Target, integron gene cassette protein from Bacteria (the sequence may be one domain of it): MSGLGECPGEPLVGDDVSGYPPVIRSFNVDVGYLDDSTTVREGLCGVFGPTAVCDEGSFLAVTIPEDYKNQTLILHWIGVLKEMGCDVRTFS

Binder, a 92-residue minibinder, starting design: MIERLKRQLARKWYELRRLRRQGKKNSPEGIRAAAEALITLRRLKREVAKAGGRGYTAEDQFVIVYVKVTARQANRAKPRLFRRLLREAAAQ

Backbone model:
């Protein structure tokens, strides 16, 4: 746990605490069994911009642009990727 | 024409997601929906290409990725049924 493990900045009492980390700044996409990383990369580039996506060989690394503030939409697209069978790891 | 095809594709996208949640992705209904979605996507791509290739929003990109991936999964799961239903959808 990056910042949360080092700080006592836990969510307020009574909040739904299932939503850590609080802000997604990047995520890695393993397209795995789909065997079509080009299709997924093109989609991610279309959503976040071509400079946000780096092909690391075994996974695609997506860095959320600083001006892209809609965390709900980011979570939506991560959910879509998981529905298709991608393995997604998020980082704050 | 492009906007009508985008609306049709969005309806197919929601149908594909519903069938996946119901565990019916590889049922005959699911395979048909994937074939129909792919045909709709092909028609949309043809019309966008005629317009100079500038008809896709960022949100469109993920619908496209989802449809392409789902169609490939359908073809892998039931290739004879998928190809037959694809031909039927193309004839409509």
């Amino acid at each position: 746990m990056s910042g949360l493990g080092e700080c006592p900045g836990e969510p307020l009492v009574g909040d739904d605490v299932s939503g850590y980390p609080p802000v997604i700044r990047s995520f890695n996409v393993d397209v795995g069994y789909l065997d079509d990383s080009t299709t997924v990369r093109e989609g991610l580039c279309g959503v976040f911009g071509p400079t946000a996506v780096c092909d690391e060989g075994s996974f695609l690394a997506v860095t959320i642009p600083e001006d892209y503030k809609n965390q709900t939409l980011i979570l939506h697209w991560i959910g879509v990727l998981k529905e298709m069978g991608c393995d997604v790891r998020t980082f704050s | 024409m492009i906007e009508r095809l985008k609306r049709q594709l969005a309806r197919k996208w929601y149908e594909l997601r519903r069938l996946r949640r119901q565990g019916k992705k590889n049922s005959p209904e699911g395979i048909r929906a994937a074939a129909e979605a792919l045909i709709t996507l092909r028609r949309l791509k043809r019309e966008v290409a005629k317009a100079g290739g500038r008809g896709y929003t960022a949100e469109d990109q993920f619908v496209i990725v989802y449809v392409k991936v789902t169609a490939r999964q359908a073809n892998r799961a039931k290739p004879r049924l998928f190809r037959r239903l694809l031909r039927e959808a193309a004839a409509q």

The modelled site on the target is an apolar surface edged with acid. Its helices supply V40, V47, L73, W77, V80 and M84, with H76, T39 and the small G43 and G46 among them, and the acidic D35, D36, E42 and E83. Loop residues Y33, Y68 and G85 complete it. The starting binder met this surface with two helices. From helix 1, R17 formed a salt bridge with E83, and R20 hydrogen-bonded to the backbone of the same residue. From helix 3, F62, V65, Y66 and V69 covered apolar residues, while R72 paired with D36. No binding was measured for anything described here: structures and effects alike are computed. The template is the best design so far, and each candidate was compared with it.

**Candidate 1: positions 13 and 65**

In the variant with W to S at position 13 and V to H at position 65, recognition of the target was predicted to be poorer, and the template was kept. W13, on helix 1, had only grazed the target's H76 and V80; V65, on helix 3, had packed against V40 and M84. The model placed neither new side chain with confidence. Both substitutions exchanged an apolar group for a polar one, which may suit this surface less well, but their effects cannot be separated.

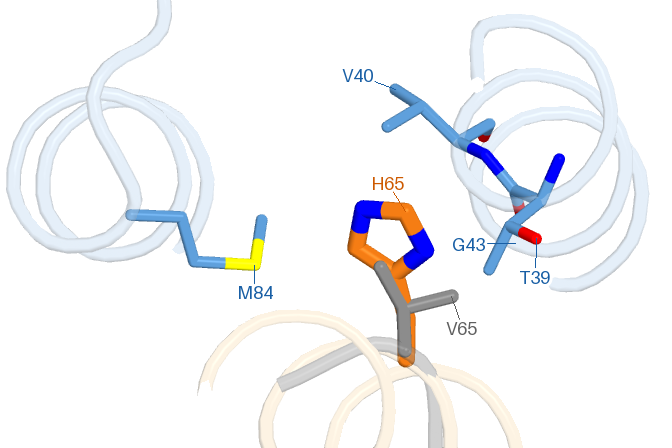
V to H at position 65, laid onto the earlier design's pose, near target T39, V40, G43 and M84 (old side chain gray, new orange, target blue). Only one of the repeated predictions is pictured each time, with dashes for its possible hydrogen bonds; the text counts only contacts that most of the models share.

**Candidate 2: position 13**

The predicted affinity conferred by W to F at position 13 equalled that of the template, which stayed in place. W13 had made marginal contact with the target's H76 and V80, and F13 touched only V80, just as lightly. The binder's Y66 also lost its packing on E83. One aromatic ring replaced another at a spot where little contact was at stake, which may be why little changed.

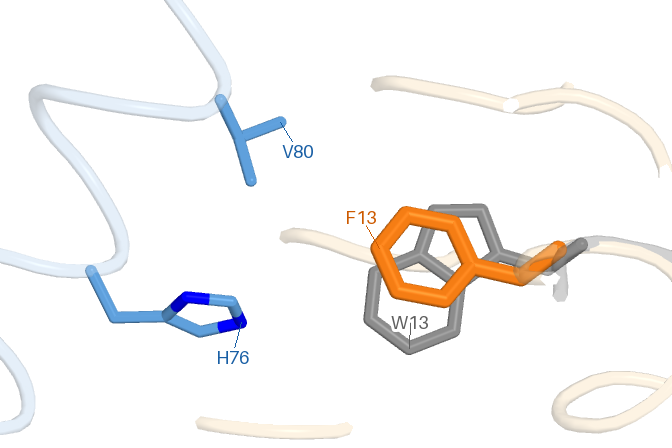
W to F at position 13, near target H76 and V80.

**Candidate 3: positions 61 and 65**

Here Q to Y at position 61 and V to T at position 65 are examined together. Binding to the target was predicted to be enhanced by them, and this candidate became the template. Both residues lie on helix 3. Y61 packed on the target's G46, as Q61 had, while T65 packed on T39 where V65 had covered V40 and M84. The larger side chain at 61 may cover more of the surface around that glycine, but the pair was not separated.

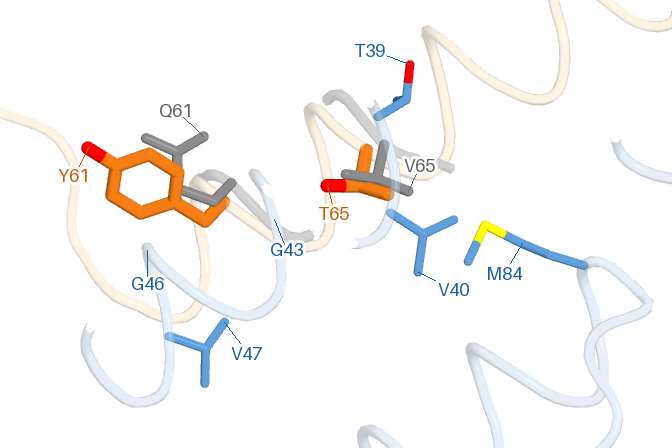
Q to Y at position 61 and V to T at position 65, near target T39, V40, G43, G46, V47 and M84.

**Candidate 4: positions 65 and 69**

Affinity annotation (T to N at position 65, V to I at position 69): a large predicted decline from the template, which was retained. On helix 3, T65 had packed on the target's T39, and V69 on L34, D36 and M84. Neither replacement settled into a reliable position in the model. Isoleucine is bulkier than valine and asparagine more polar than threonine; either could disturb a close fit, and the result does not say which did.

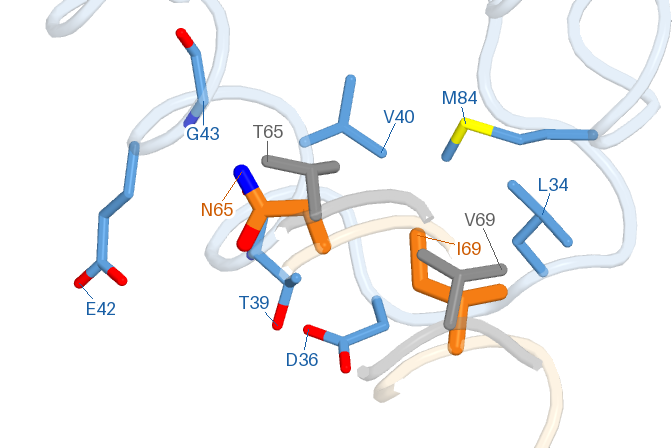
T to N at position 65 and V to I at position 69, near target L34, D36, T39, V40, E42, G43 and M84.

**Candidate 5: position 73**

In the variant with Q to R at position 73, recognition of the target was predicted to be intact, neither better nor worse, so the template did not change. Q73, on helix 3, had hydrogen-bonded to the backbone of the target's M84. R73 kept that bond and added a salt bridge with D36, but the binder's R72 lost its own salt bridge with D36. One arginine seems to have taken over the other's partner, leaving little net gain.

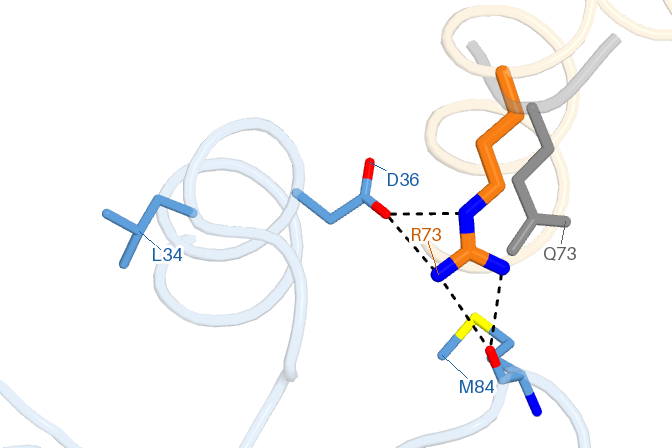
Q to R at position 73, near target L34, D36 and M84.

**Candidate 6: positions 62 and 72**

The predicted affinity conferred by F to T at position 62 with R to D at position 72 equalled that of the template, which was kept. On helix 3, F62 had packed on the target's V47 and W77; T62 packed on H76 and W77. R72 had paired with D36 and hydrogen-bonded to T39, whereas D72 set a like charge close to D36. That repulsion would be expected to cost affinity, so the contacts do not explain the even result.

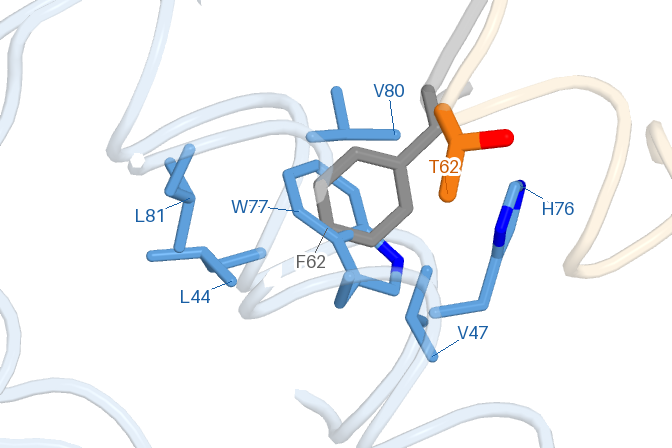
F to T at position 62, near target L44, V47, H76, W77, V80 and L81.

**Candidate 7: position 62**

Here F to L at position 62 is examined. Binding to the target was predicted to be greatly enhanced by it, and L62 entered the template. F62 had packed on the target's V47 and W77, while L62 packed on H76, W77 and V80. Y66 of the binder gave up its packing on E83. Leucine stays fully apolar but is smaller than phenylalanine, and probably fits this patch better.

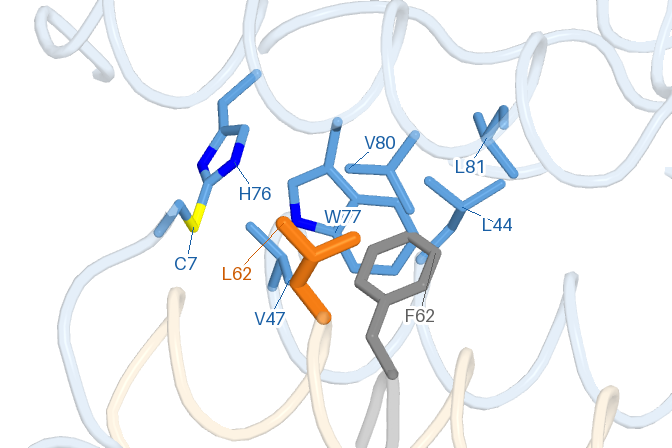
F to L at position 62, near target C7, L44, V47, H76, W77, V80 and L81.

**Candidate 8: position 68**

Affinity annotation (K to M at position 68): no predicted departure from the template, which stood. K68, on helix 3, had packed on the target's T39 and formed a salt bridge with E42. M68 kept the packing but, being uncharged, lost the salt bridge. That bridge therefore seems to contribute little to the predicted affinity.

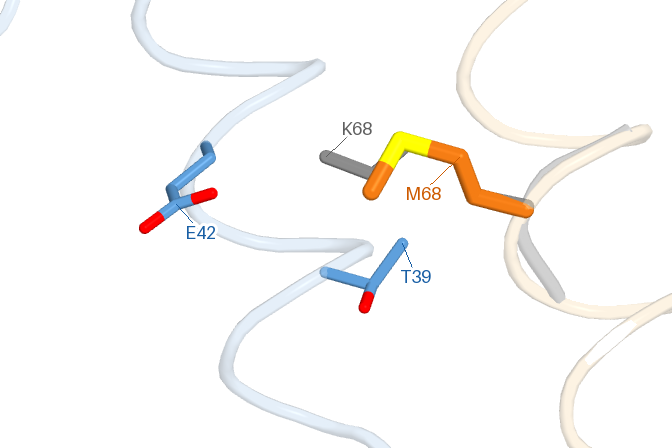
K to M at position 68, near target T39 and E42.

**Candidate 9: positions 3 and 17**

In the variant with E to D at position 3 and R to K at position 17, recognition of the target was predicted to be poorer, and the template was kept. Both positions are on helix 1. Residue 3 had no steady contact with the target before or after. K17 preserved both the packing and the salt bridge with E83, but nearby W13 lost H76, and R20 lost its packing on E83 and M84. Lysine keeps arginine's charge but not its shape, which may have unsettled these neighbors.

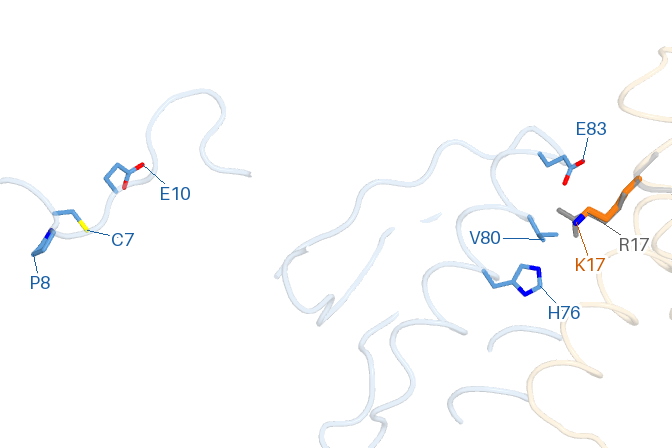
R to K at position 17, near target C7, P8, E10, H76, V80 and E83.

**Candidate 10: position 73**

The predicted affinity conferred by Q to R at position 73, now tested alongside L62, exceeded that of the template, and R73 was carried forward. Q73 had only brushed the target's L34 and M84. R73 formed a salt bridge with D36 and hydrogen-bonded to the backbone of M84. This time R72 lost nothing and also packed on D35, while V69 reached D36 and R76 reached Y33. The added positive charge probably supplemented the existing pairing instead of displacing it.

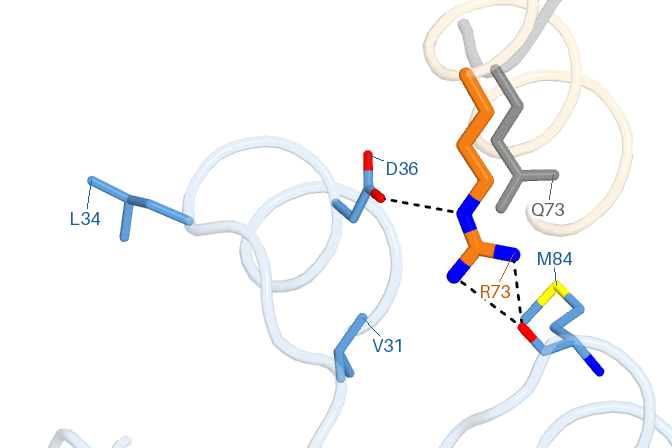
Q to R at position 73, near target V31, L34, D36 and M84.

**Candidate 11: position 3**

Here E to R at position 3 is examined. Binding to the target was predicted to be unaffected by it, and the template was unchanged. This helix 1 residue had no steady contact with the target as glutamate and gained none as arginine. Even a reversal of charge probably matters little that far from the interface.

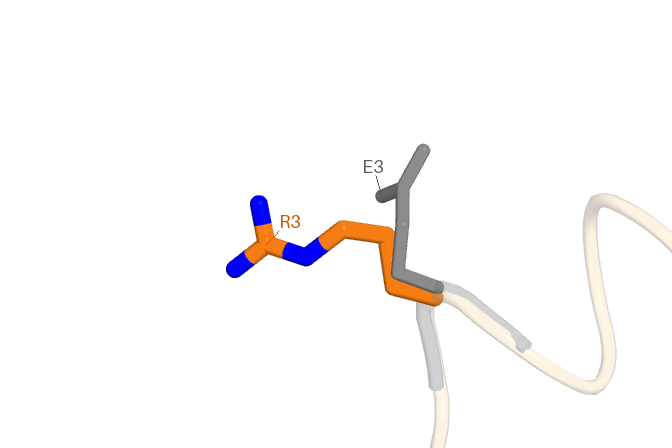
E to R at position 3, with no target residue close enough to be drawn.

**Candidate 12: position 13**

Affinity annotation (W to F at position 13, now alongside L62 and R73): a predicted improvement over the template, and F13 was adopted. W13 had skimmed the target's H76 and V80, whereas F13 packed firmly on V80. R72 gained a hydrogen bond to the backbone of D35, and R20 lost its packing on E83. The smaller aromatic ring may sit better against V80 in this setting.

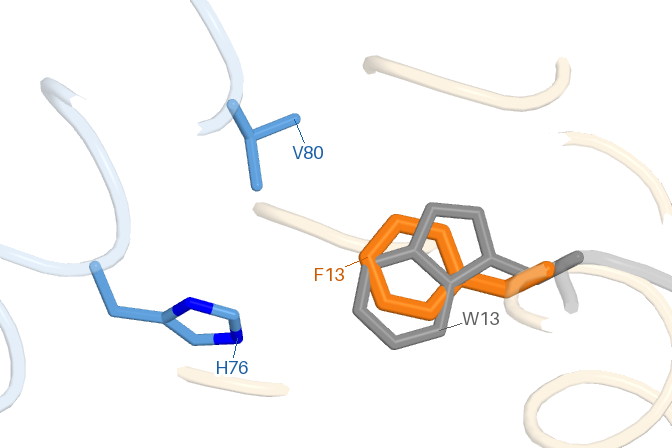
W to F at position 13, near target H76 and V80.

**Candidate 13: position 73**

In the variant with R to Y at position 73, recognition of the target was predicted to be poorer, so R73 stayed in the template. Y73 packed on the target's L34 and hydrogen-bonded to the backbone of Y33, but gave up the salt bridge with D36 and the bond to the backbone of M84. R76 gained a salt bridge with D35, while R72 lost its contacts there. Neutral tyrosine cannot replace arginine's charge pairing, a likely reason for the decline.

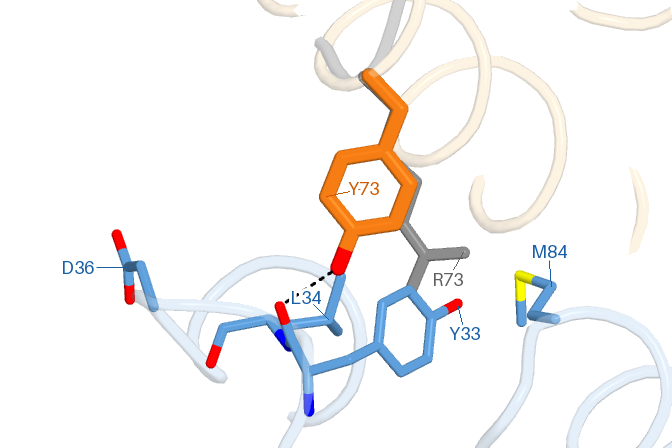
R to Y at position 73, near target Y33, L34, D36 and M84.

**Candidate 14: positions 17 and 76**

The predicted affinity conferred by R to N at position 17 with R to L at position 76 trailed far behind that of the template, which was retained. R17, on helix 1, had a salt bridge with the target's E83, and R76, on helix 3, had one with D36. N17 scarcely met E83, and L76 made no steady contact. R21 and R72 formed new salt bridges with E83 and D35, apparently without making up the loss. Removing two positive charges facing acidic residues probably hurt, though their shares are unknown.

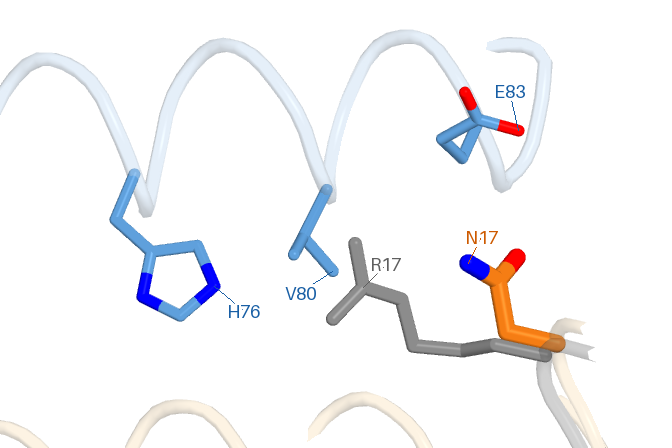
R to N at position 17, near target H76, V80 and E83.

**Candidate 15: position 62**

Here L to F at position 62 is examined. Binding to the target was predicted to be greatly diminished by it, and L62 remained in the template. L62 had packed on the target's H76, W77 and V80. F62 moved to L44, V47, W77 and L81, losing H76 and V80. More apolar neighbors did not mean stronger predicted binding; the bulkier ring probably fits less well here.

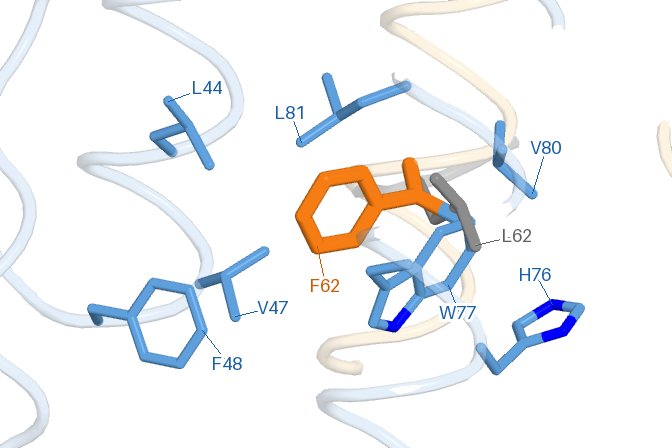
L to F at position 62, near target L44, V47, F48, H76, W77, V80 and L81.

**Candidate 16: position 61**

Affinity annotation (Y to L at position 61): no predicted departure from the template, which kept Y61. Both side chains packed on the target's G46 and V47, and R20 regained packing on E83. Apolar bulk seems to be enough at this point on helix 3, with no special need for an aromatic ring.

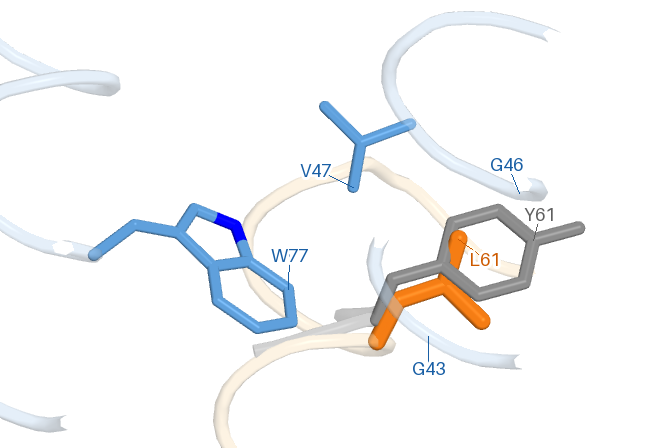
Y to L at position 61, near target G43, G46, V47 and W77.

**Candidate 17: positions 13 and 62**

In the variant with F to P at position 13 and L to V at position 62, recognition of the target was predicted to be far poorer, and the template was kept. P13 lost the packing on V80, while V62 still packed on H76, W77 and V80. R20 lost M84, and T65 and R72 lost contacts with T39. Proline tends to disrupt helices, so P13 may have disturbed helix 1, but a contribution from V62 cannot be excluded.

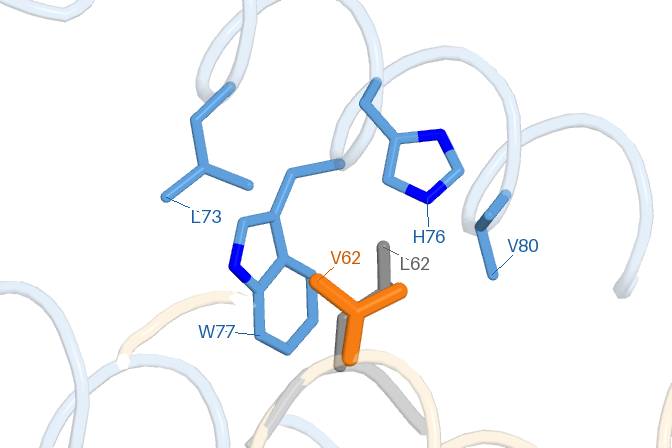
L to V at position 62, near target L73, H76, W77 and V80.

**Resulting design**

The best design is the template set by candidate 12. It carries F13, Y61, L62, T65 and R73, and its predicted binding is far better than that of the starting design.

Final binder: MIERLKRQLARKFYELRRLRRQGKKNSPEGIRAAAEALITLRRLKREVAKAGGRGYTAEDYLVITYVKVTARRANRAKPRLFRRLLREAAAQ

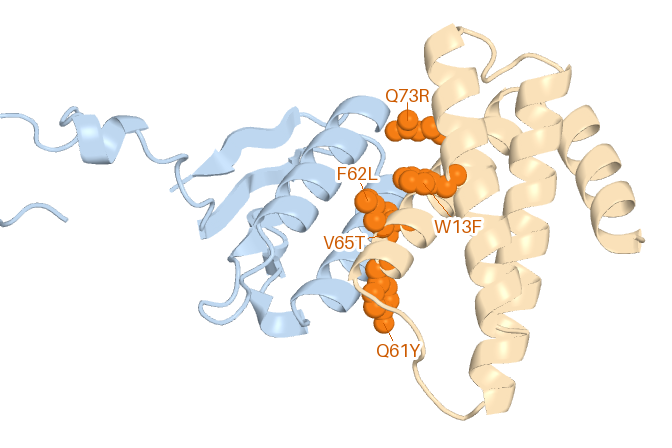
The whole final complex, with the target pale blue, the binder pale orange and the side chains that differ from the start shown as orange spheres.

**What this target wants from a binder**

The predictions favor two binder helices that place apolar side chains over the target's H76, W77 and V80 and positive charge beside its acidic residues. Position 62 has the clearest preference: leucine, with phenylalanine far poorer when restored. Position 13 favors phenylalanine against V80, though its advantage over tryptophan appeared only in the later template. Serine and proline there look unwise, but each was tested with a second substitution.

Position 73 favors arginine, which can reach D36 and the backbone of M84; its benefit also depended on the template, and tyrosine was poorer. Arginines at 17 and 76 are best kept facing E83 and D36, although their replacements were tested only in pairs. The need for R72 is less certain, since losing it together with F62 carried no predicted cost.

Position 61 accepts tyrosine or leucine over G46 and V47. Threonine at 65 and valine at 69 are the safer choices, with the evidence again coming from paired changes. Positions 3 and 68 look tolerant, the first of glutamate or arginine and the second of lysine or methionine. Above all, the predictions advise against a bulky ring at 62 and against stripping positive charge from the acidic edge.